# Editing a minibinder against an ABM domain-containing protein

Our target was an ABM domain-containing protein from unclassified Nitrospirota.

Target sequence: MFAGFQTFECKQGKKFEMVMLWNSAILPELAKQSGCKGGLLLVDPESNKCMGIELWDDDVAASSFDTNGSFQKLAAKLTPVVTAPPERRQLQVMAQNVTQGT

Starting binder sequence: SGEFKMITAPADLSEDDKRRIRKALETTDVTVVILKKDENDSYDDMFEAIDYLQKLAIEYGFGFLILRSEDVDEVIVIFMEKKKKN

Computed backbone of the complex, before any changes:
Amino acid sequence: MFAGFQTFECKQGKKFEMVMLWNSAILPELAKQSGCKGGLLLVDPESNKCMGIELWDDDVAASSFDTNGSFQKLAAKLTPVVTAPPERRQLQVMAQNVTQGT
Amino acid sequence: SGEFKMITAPADLSEDDKRRIRKALETTDVTVVILKKDENDSYDDMFEAIDYLQKLAIEYGFGFLILRSEDVDEVIVIFMEKKKKN
């Protein structure tokens, strides 16, 4: 299992809109991606820092999301609420117990 | 709450780092620990920190997600408080 990991900053006063865009536009498109197991948005209540995480069956699925332009297309939807484009890193899942019913 | 706490620490966790992490687990629903190996840390320190944090998640009954960079210079541990049933 692999993960896409993004750090970015929310524009001042835009956290609610960020969450709305994530739920209404980002998650539905992630659910359509082949091999996608889900996504998480973390919003720091004490700063404008945010983290986005997407989970993938394998390395190829995680890499294809970036190389086929899908990440850039989805990240562009956040332009109104971020200070700069999110930077994506691919990470390996070492361990987890957060799948349903863990 | 539904909010998260972010803690960045070196791979060689100090007692103060451990205290901050335990406090976050006691007071927030989601805790994110970012371990960054610097020149003064070893990979053995990193793996010891990962083991400690995974055991801590088990001790507190938290869900966890542990992500690593390819070179293991950065590890991200996400703790998520599980809802109690009934």

Every structure and binding effect here was computed rather than measured.

## The binder's third strand and its surroundings

Let's begin with R68→E and S69→A. Binder R68, on the third strand, paired backbones with target Q92, made a further hydrogen bond to it, and lay against Q92 and M94. Binder S69 only grazed target R89 and L91.

Predicted binding seemed weaker than for the starting design, which remained the current lead. E68 kept the backbone pairing and the M94 contact but lost its other ties to Q92, while A69 stayed peripheral. Contacts shifted elsewhere too, and this pair alone couldn't tell us which edit was responsible.

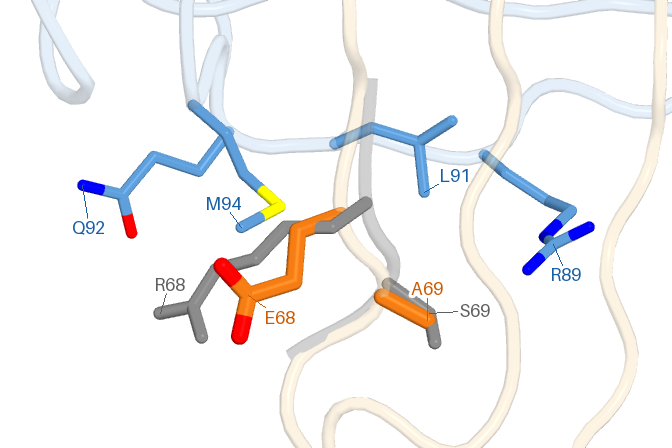
R68→E and S69→A, with old side chains in gray, new ones in orange, and target R89, L91, Q92 and M94 in blue. In every panel, a dashed line is a polar contact in that particular model; the text goes by what most predictions agree on, which may be fewer bonds.

The next candidate, K83→E, changed a tail residue with no lasting hold on the target. Its computed binding was on par with the current lead's. The glutamate found no partner either, which probably explains why reversing the charge mattered so little. K83 stayed.

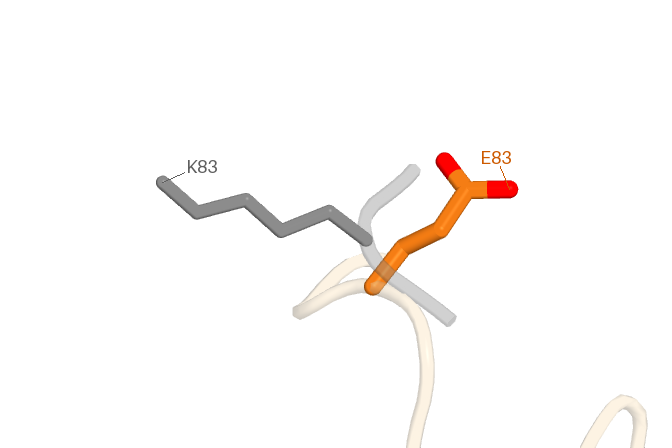
K83→E, with no target residue near enough to draw.

Now consider L67→F. Binder L67 nestled against target A3, L91 and V93. With phenylalanine, the binder was predicted to grip far worse, and the edit was dropped. This candidate couldn't be placed reliably on the target, so we had no new contacts to read. Plausibly, the rigid ring was too bulky for a space that suited leucine.

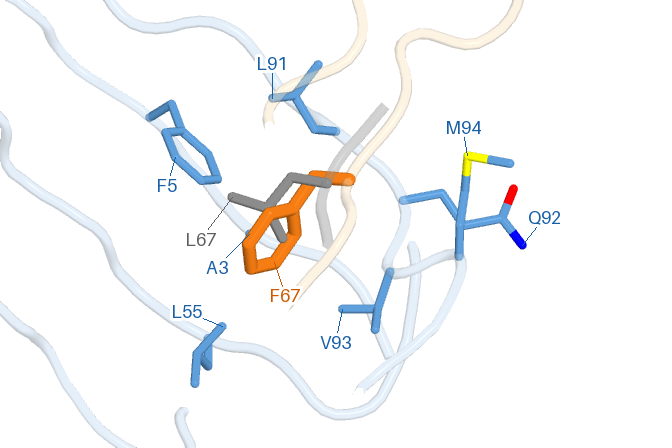
L67→F among target A3, F5, L55, L91 and V93.

On the fourth strand, I76→E replaced an isoleucine that rested on target F5. Predicted affinity stood below that of the current lead. The glutamate still touched F5 and even formed a salt bridge with target R89. Presumably that didn't repay the cost of putting a charge against an aromatic ring, and I76 was kept.

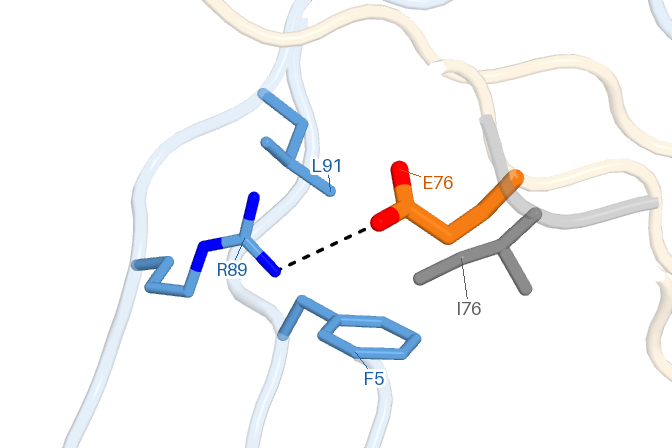
I76→E beside target F5, R89 and L91.

Back in the tail, K82→L changed a lysine that just brushed target N97. The edit appeared neutral for predicted binding and wasn't retained. Binder I78 picked up target I53, but the leucine itself made no stable contact, so its greasy side chain probably had nothing to bury against.

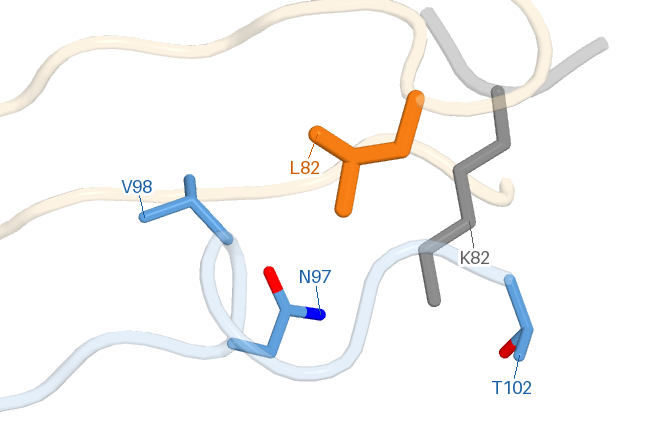
K82→L near target N97, V98 and T102.

## The binder's terminal loops and strand pairing

Our next candidate combined F4→Y and F64→Y. Binder F4 lay across target L42, V43 and D44. Binder F64 lay along target A95, Q96 and N97, hydrogen-bonding to N97 through its backbone.

Predicted binding strength came out higher, and this became the current lead. Y4 additionally reached target M51, while Y64 kept its packing and backbone pairing but lost another hydrogen bond to N97. Elsewhere, binder E81 engaged target V98 and T99, and binder L65 let go of target Q96. Tyrosine keeps the ring while adding a polar tip, which may suit partly exposed sites, but we couldn't divide the credit between the edits.

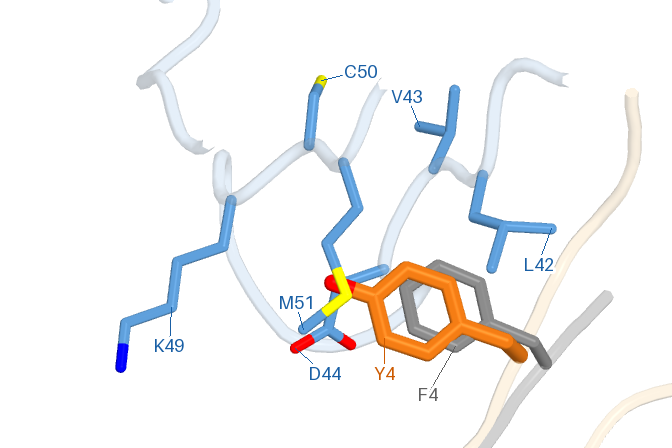
F4→Y against target L42, V43, D44 and M51.

Then came E3→Q with R68→K. Binder E3 leaned on target P45, and R68, you'll recall, held target Q92 and M94. Modelled binding was comparable to the current lead's, so neither edit was adopted. Glutamine still met P45, and lysine reproduced arginine's contacts, including the extra hydrogen bond to Q92. Apparently another long, positive hydrogen-bond donor could do that job.

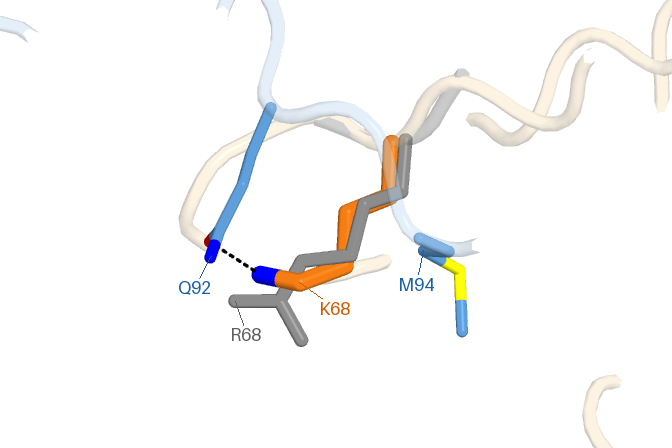
R68→K beside target Q92 and M94.

What about R68→E on its own, at that same contact with target Q92 and M94? The binder was predicted to hold the target less well, so arginine stayed. Glutamate again kept the backbone pairing while losing the extra hydrogen bond and packing with Q92. Binder M6 and V75 also slipped off target M51 and M94, respectively. Backbone pairing, it seemed, was only part of this position's contribution.

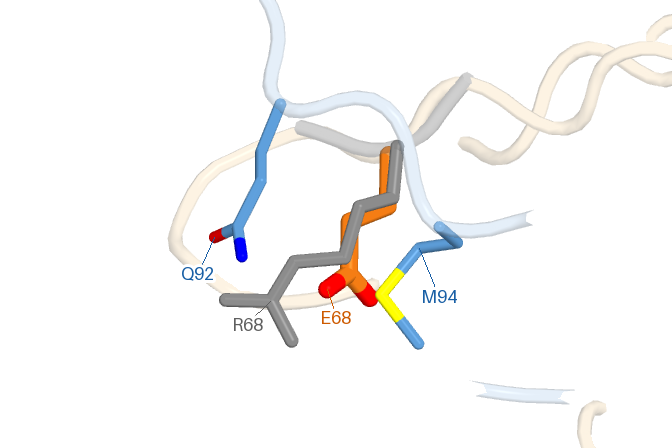
R68→E beside target Q92 and M94.

Near the N terminus, G2→N replaced a glycine whose backbone bonded to those of target L41 and V43. Computed affinity rose above the current lead's, and N2 was carried forward with both tyrosines. The same backbone bonds persisted, and binder S1 now touched target V19. Asparagine is less flexible than glycine and may have steadied the loop, though its own contacts didn't explain the gain.

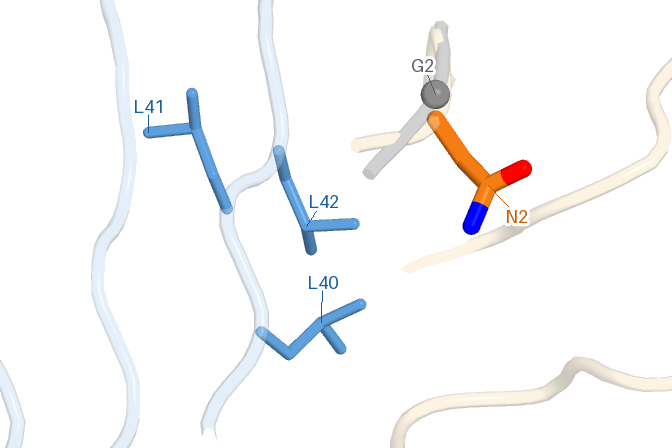
G2→N alongside target L40, L41 and L42.

The following candidate paired D16→E with E81→K. Binder D16, in the first helix, had no regular target partner, whereas E81 touched target V98, T99 and Q100 and hydrogen-bonded to T99 and Q100.

In the predictions, the pair left binding about the same, and it was set aside. Neither new residue engaged the target steadily. Perhaps E81's contacts were worth little, or perhaps gains elsewhere, binder Y64 with target N97 and binder I78 with target I53, made up for them.

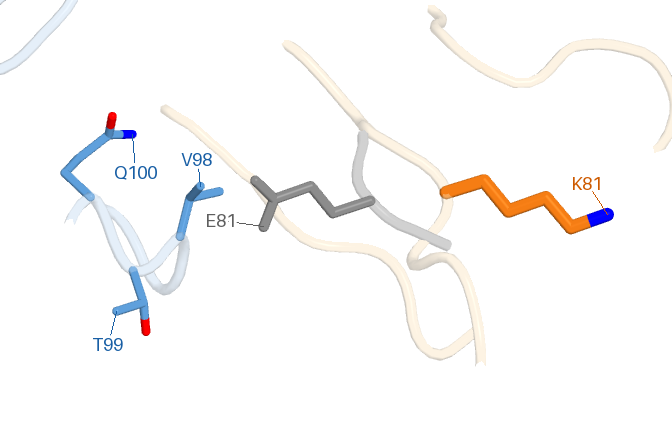
E81→K near target V98, T99 and Q100.

Next, Y4→F arrived together with R68→K. Binder Y4 covered target L42, V43, D44 and M51 and by now paired backbones with V43, while R68 held target Q92 and M94.

Binding was predicted to be weaker, and the current lead stood. Both replacements preserved those contacts, leaving no visible explanation. Since lysine had been tolerated in an earlier pair, suspicion fell on the missing tyrosine hydroxyl, though Y4→F wasn't tested alone.

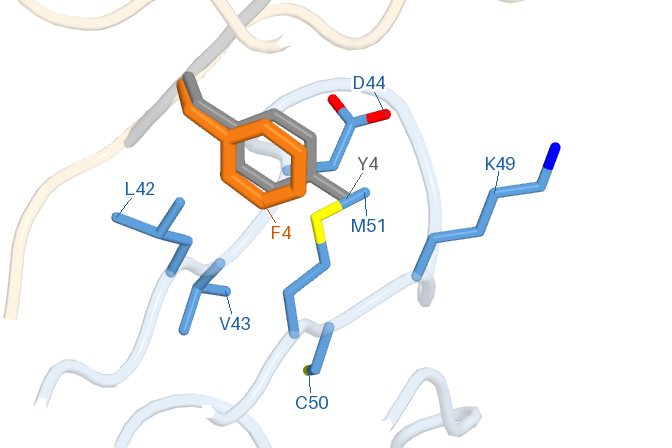
Y4→F against target L42, V43, D44 and M51.

## The middle of the binder's third strand

R68→E then returned, this time with N2 in place and the arginine still engaging target Q92 and M94. Its modelled binding was weaker than the current lead's, and it was discarded. Notice that glutamate now kept its packing against both residues, along with the backbone pairing. The extra hydrogen bond to Q92 was the recurring loss, pointing to that bond, or the reversed charge, as the likely cause.

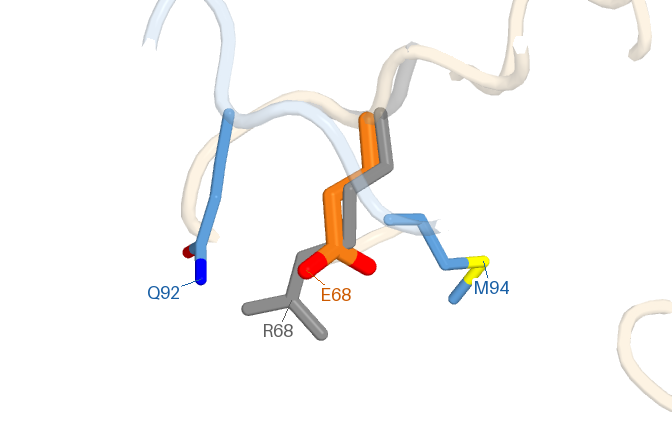
R68→E with target Q92 and M94.

Along the same strand, L65→M changed a leucine seated on target L55 and V93. With methionine, the expected grip was worse, so leucine stayed. M65 kept L55 but exchanged V93 for target Q96. Trading a hydrophobic partner for a polar one, with a more flexible side chain, was probably a poor bargain.

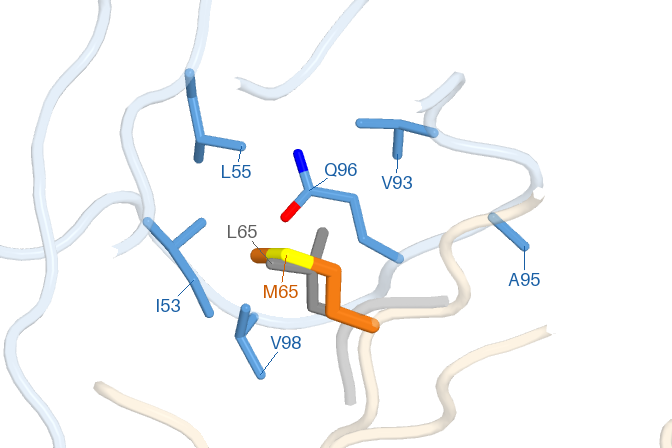
L65→M among target L55, V93 and Q96.

Now take L67→E, at the leucine that met target A3, L91 and V93. Predicted affinity fell far below the current lead's, and the edit was rejected. Glutamate reached A3 and L91 but not V93, and binder S1, Y4 and M6 each lost a target contact as well. Burying a charge among nonpolar side chains likely carried a heavy cost.

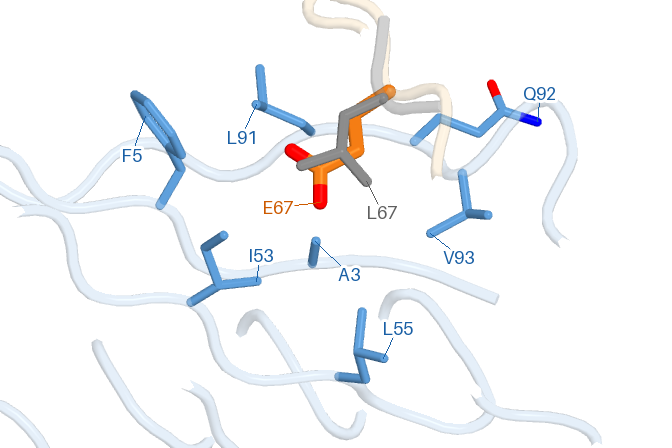
L67→E among target A3, L91 and V93.

L65→F put an aromatic ring where leucine met target L55 and V93. This appeared to compromise predicted binding severely, and it went no further. F65 touched target L55, Q96 and V98 but, like methionine, missed V93. Together, those candidates suggested that leucine's shape mattered here, beyond simply being hydrophobic.

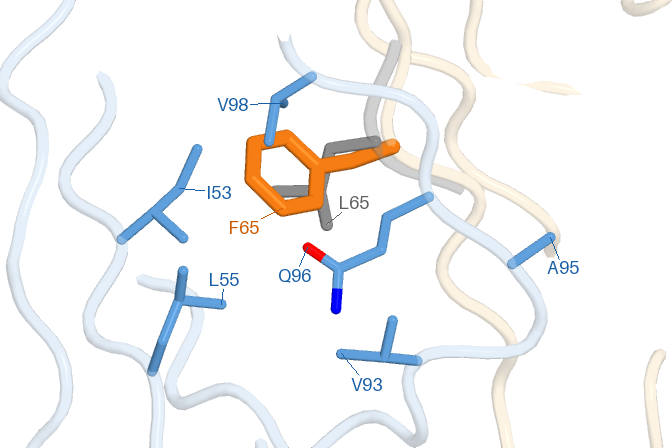
L65→F among target L55, V93, Q96 and V98.

L67→R brought a positive charge to the leucine's site on target A3, L91 and V93. Computed binding strength was far lower than the current lead's, so L67 remained. No trustworthy bound arrangement emerged to show us new contacts. With a ring and both charges faring badly, the simplest reading was that this patch needed a compact, nonpolar side chain.

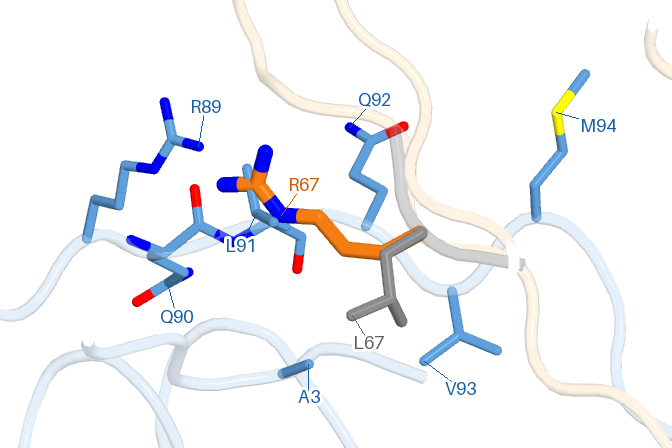
L67→R, overlaid on the earlier design's pose, near target A3, R89, L91 and V93.

## Across the binder's sheet

On the first strand, M6→E replaced a methionine lying against target M51. This candidate's predicted binding was stronger, and it became the current lead. Glutamate kept the M51 contact and added a salt bridge to target K49. Meanwhile, binder Y64 regained a hydrogen bond to target N97, and binder E81 lost contacts with target V98 and T99. The likely advantage was that glutamate's carbon stem could preserve the packing while its tip met an opposite charge.

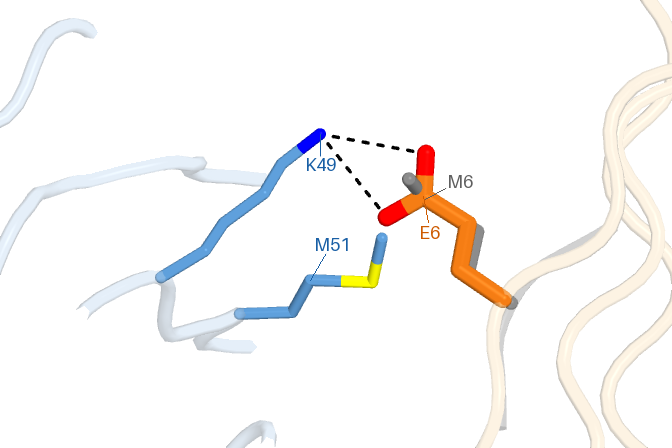
M6→E beside target K49 and M51.

With E6 on board, R68→E was tried again at the contact with target Q92 and M94. The binder was once more predicted to grip less tightly, and arginine was retained. The packing and backbone pairing at this position survived, but the extra hydrogen bond to Q92 didn't. Binder V75 also left target M94, while binder I78 gained target I53. A charged glutamate side chain can't donate a hydrogen bond, which plausibly explains the repeated result.

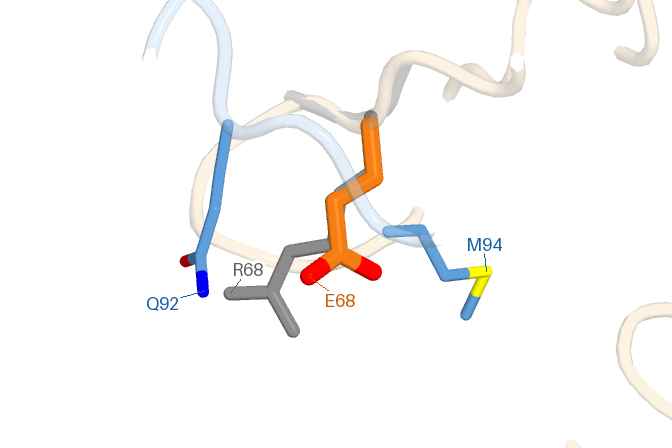
R68→E next to target Q92 and M94.

I76→A trimmed the isoleucine on target F5 down to a methyl group. Expected affinity dropped below the current lead's, and the edit wasn't kept. Alanine no longer held onto the target, and binder M80 lost target L40. Taken with the earlier glutamate, this suggested that F5 needed a partner both nonpolar and large enough to reach it.

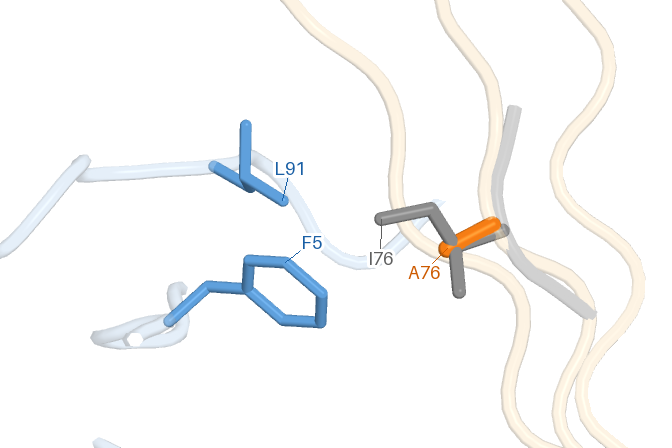
I76→A near target F5 and L91.

## The whole interface

So where did we end up? The best design carried G2→N, F4→Y, M6→E and F64→Y. Its predicted binding was far better than the starting design's, and its interface was modelled with confidence.

Final binder sequence: SNEYKEITAPADLSEDDKRRIRKALETTDVTVVILKKDENDSYDDMFEAIDYLQKLAIEYGFGYLILRSEDVDEVIVIFMEKKKKN

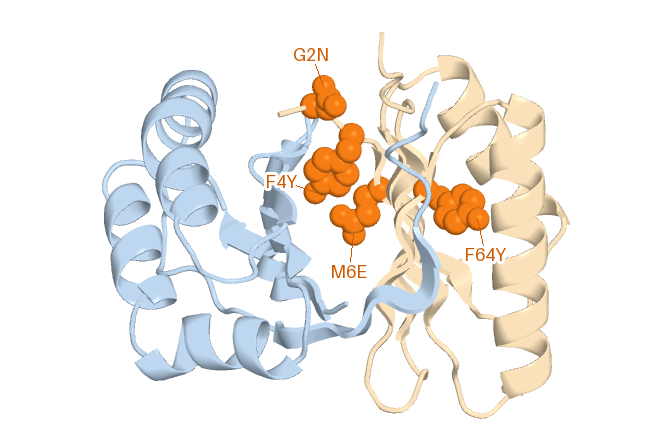
The final complex, with the target in pale blue, the binder in pale orange, and side chains that differ from the start as orange spheres.

What did this target want? The predictions favored a binder strand, positions 64 to 68, pairing backbones with the target between Q92 and N97. On that strand they favored leucine at 65, against target L55 and V93, and leucine at 67, against target A3, L91 and V93. Binder position 68 suited a long hydrogen-bond donor for target Q92, with arginine the best supported, and position 76 suited isoleucine against target F5.

Toward the binder's N terminus, they favored asparagine over glycine at 2, and glutamate at 6, within reach of target K49. Tyrosines at binder positions 4 and 64 were favored as a pair, with indirect evidence pointing to Y4. Edits at binder positions 81 to 83 made little difference.

As for what to avoid, the predictions argued against phenylalanine at binder 65 or 67, methionine at 65, either charge at 67, glutamate at 68 or 76, and alanine at 76. A new salt bridge was no guarantee: the predictions rewarded one with target K49, but preferred nonpolar packing on target F5 to an added bridge with target R89.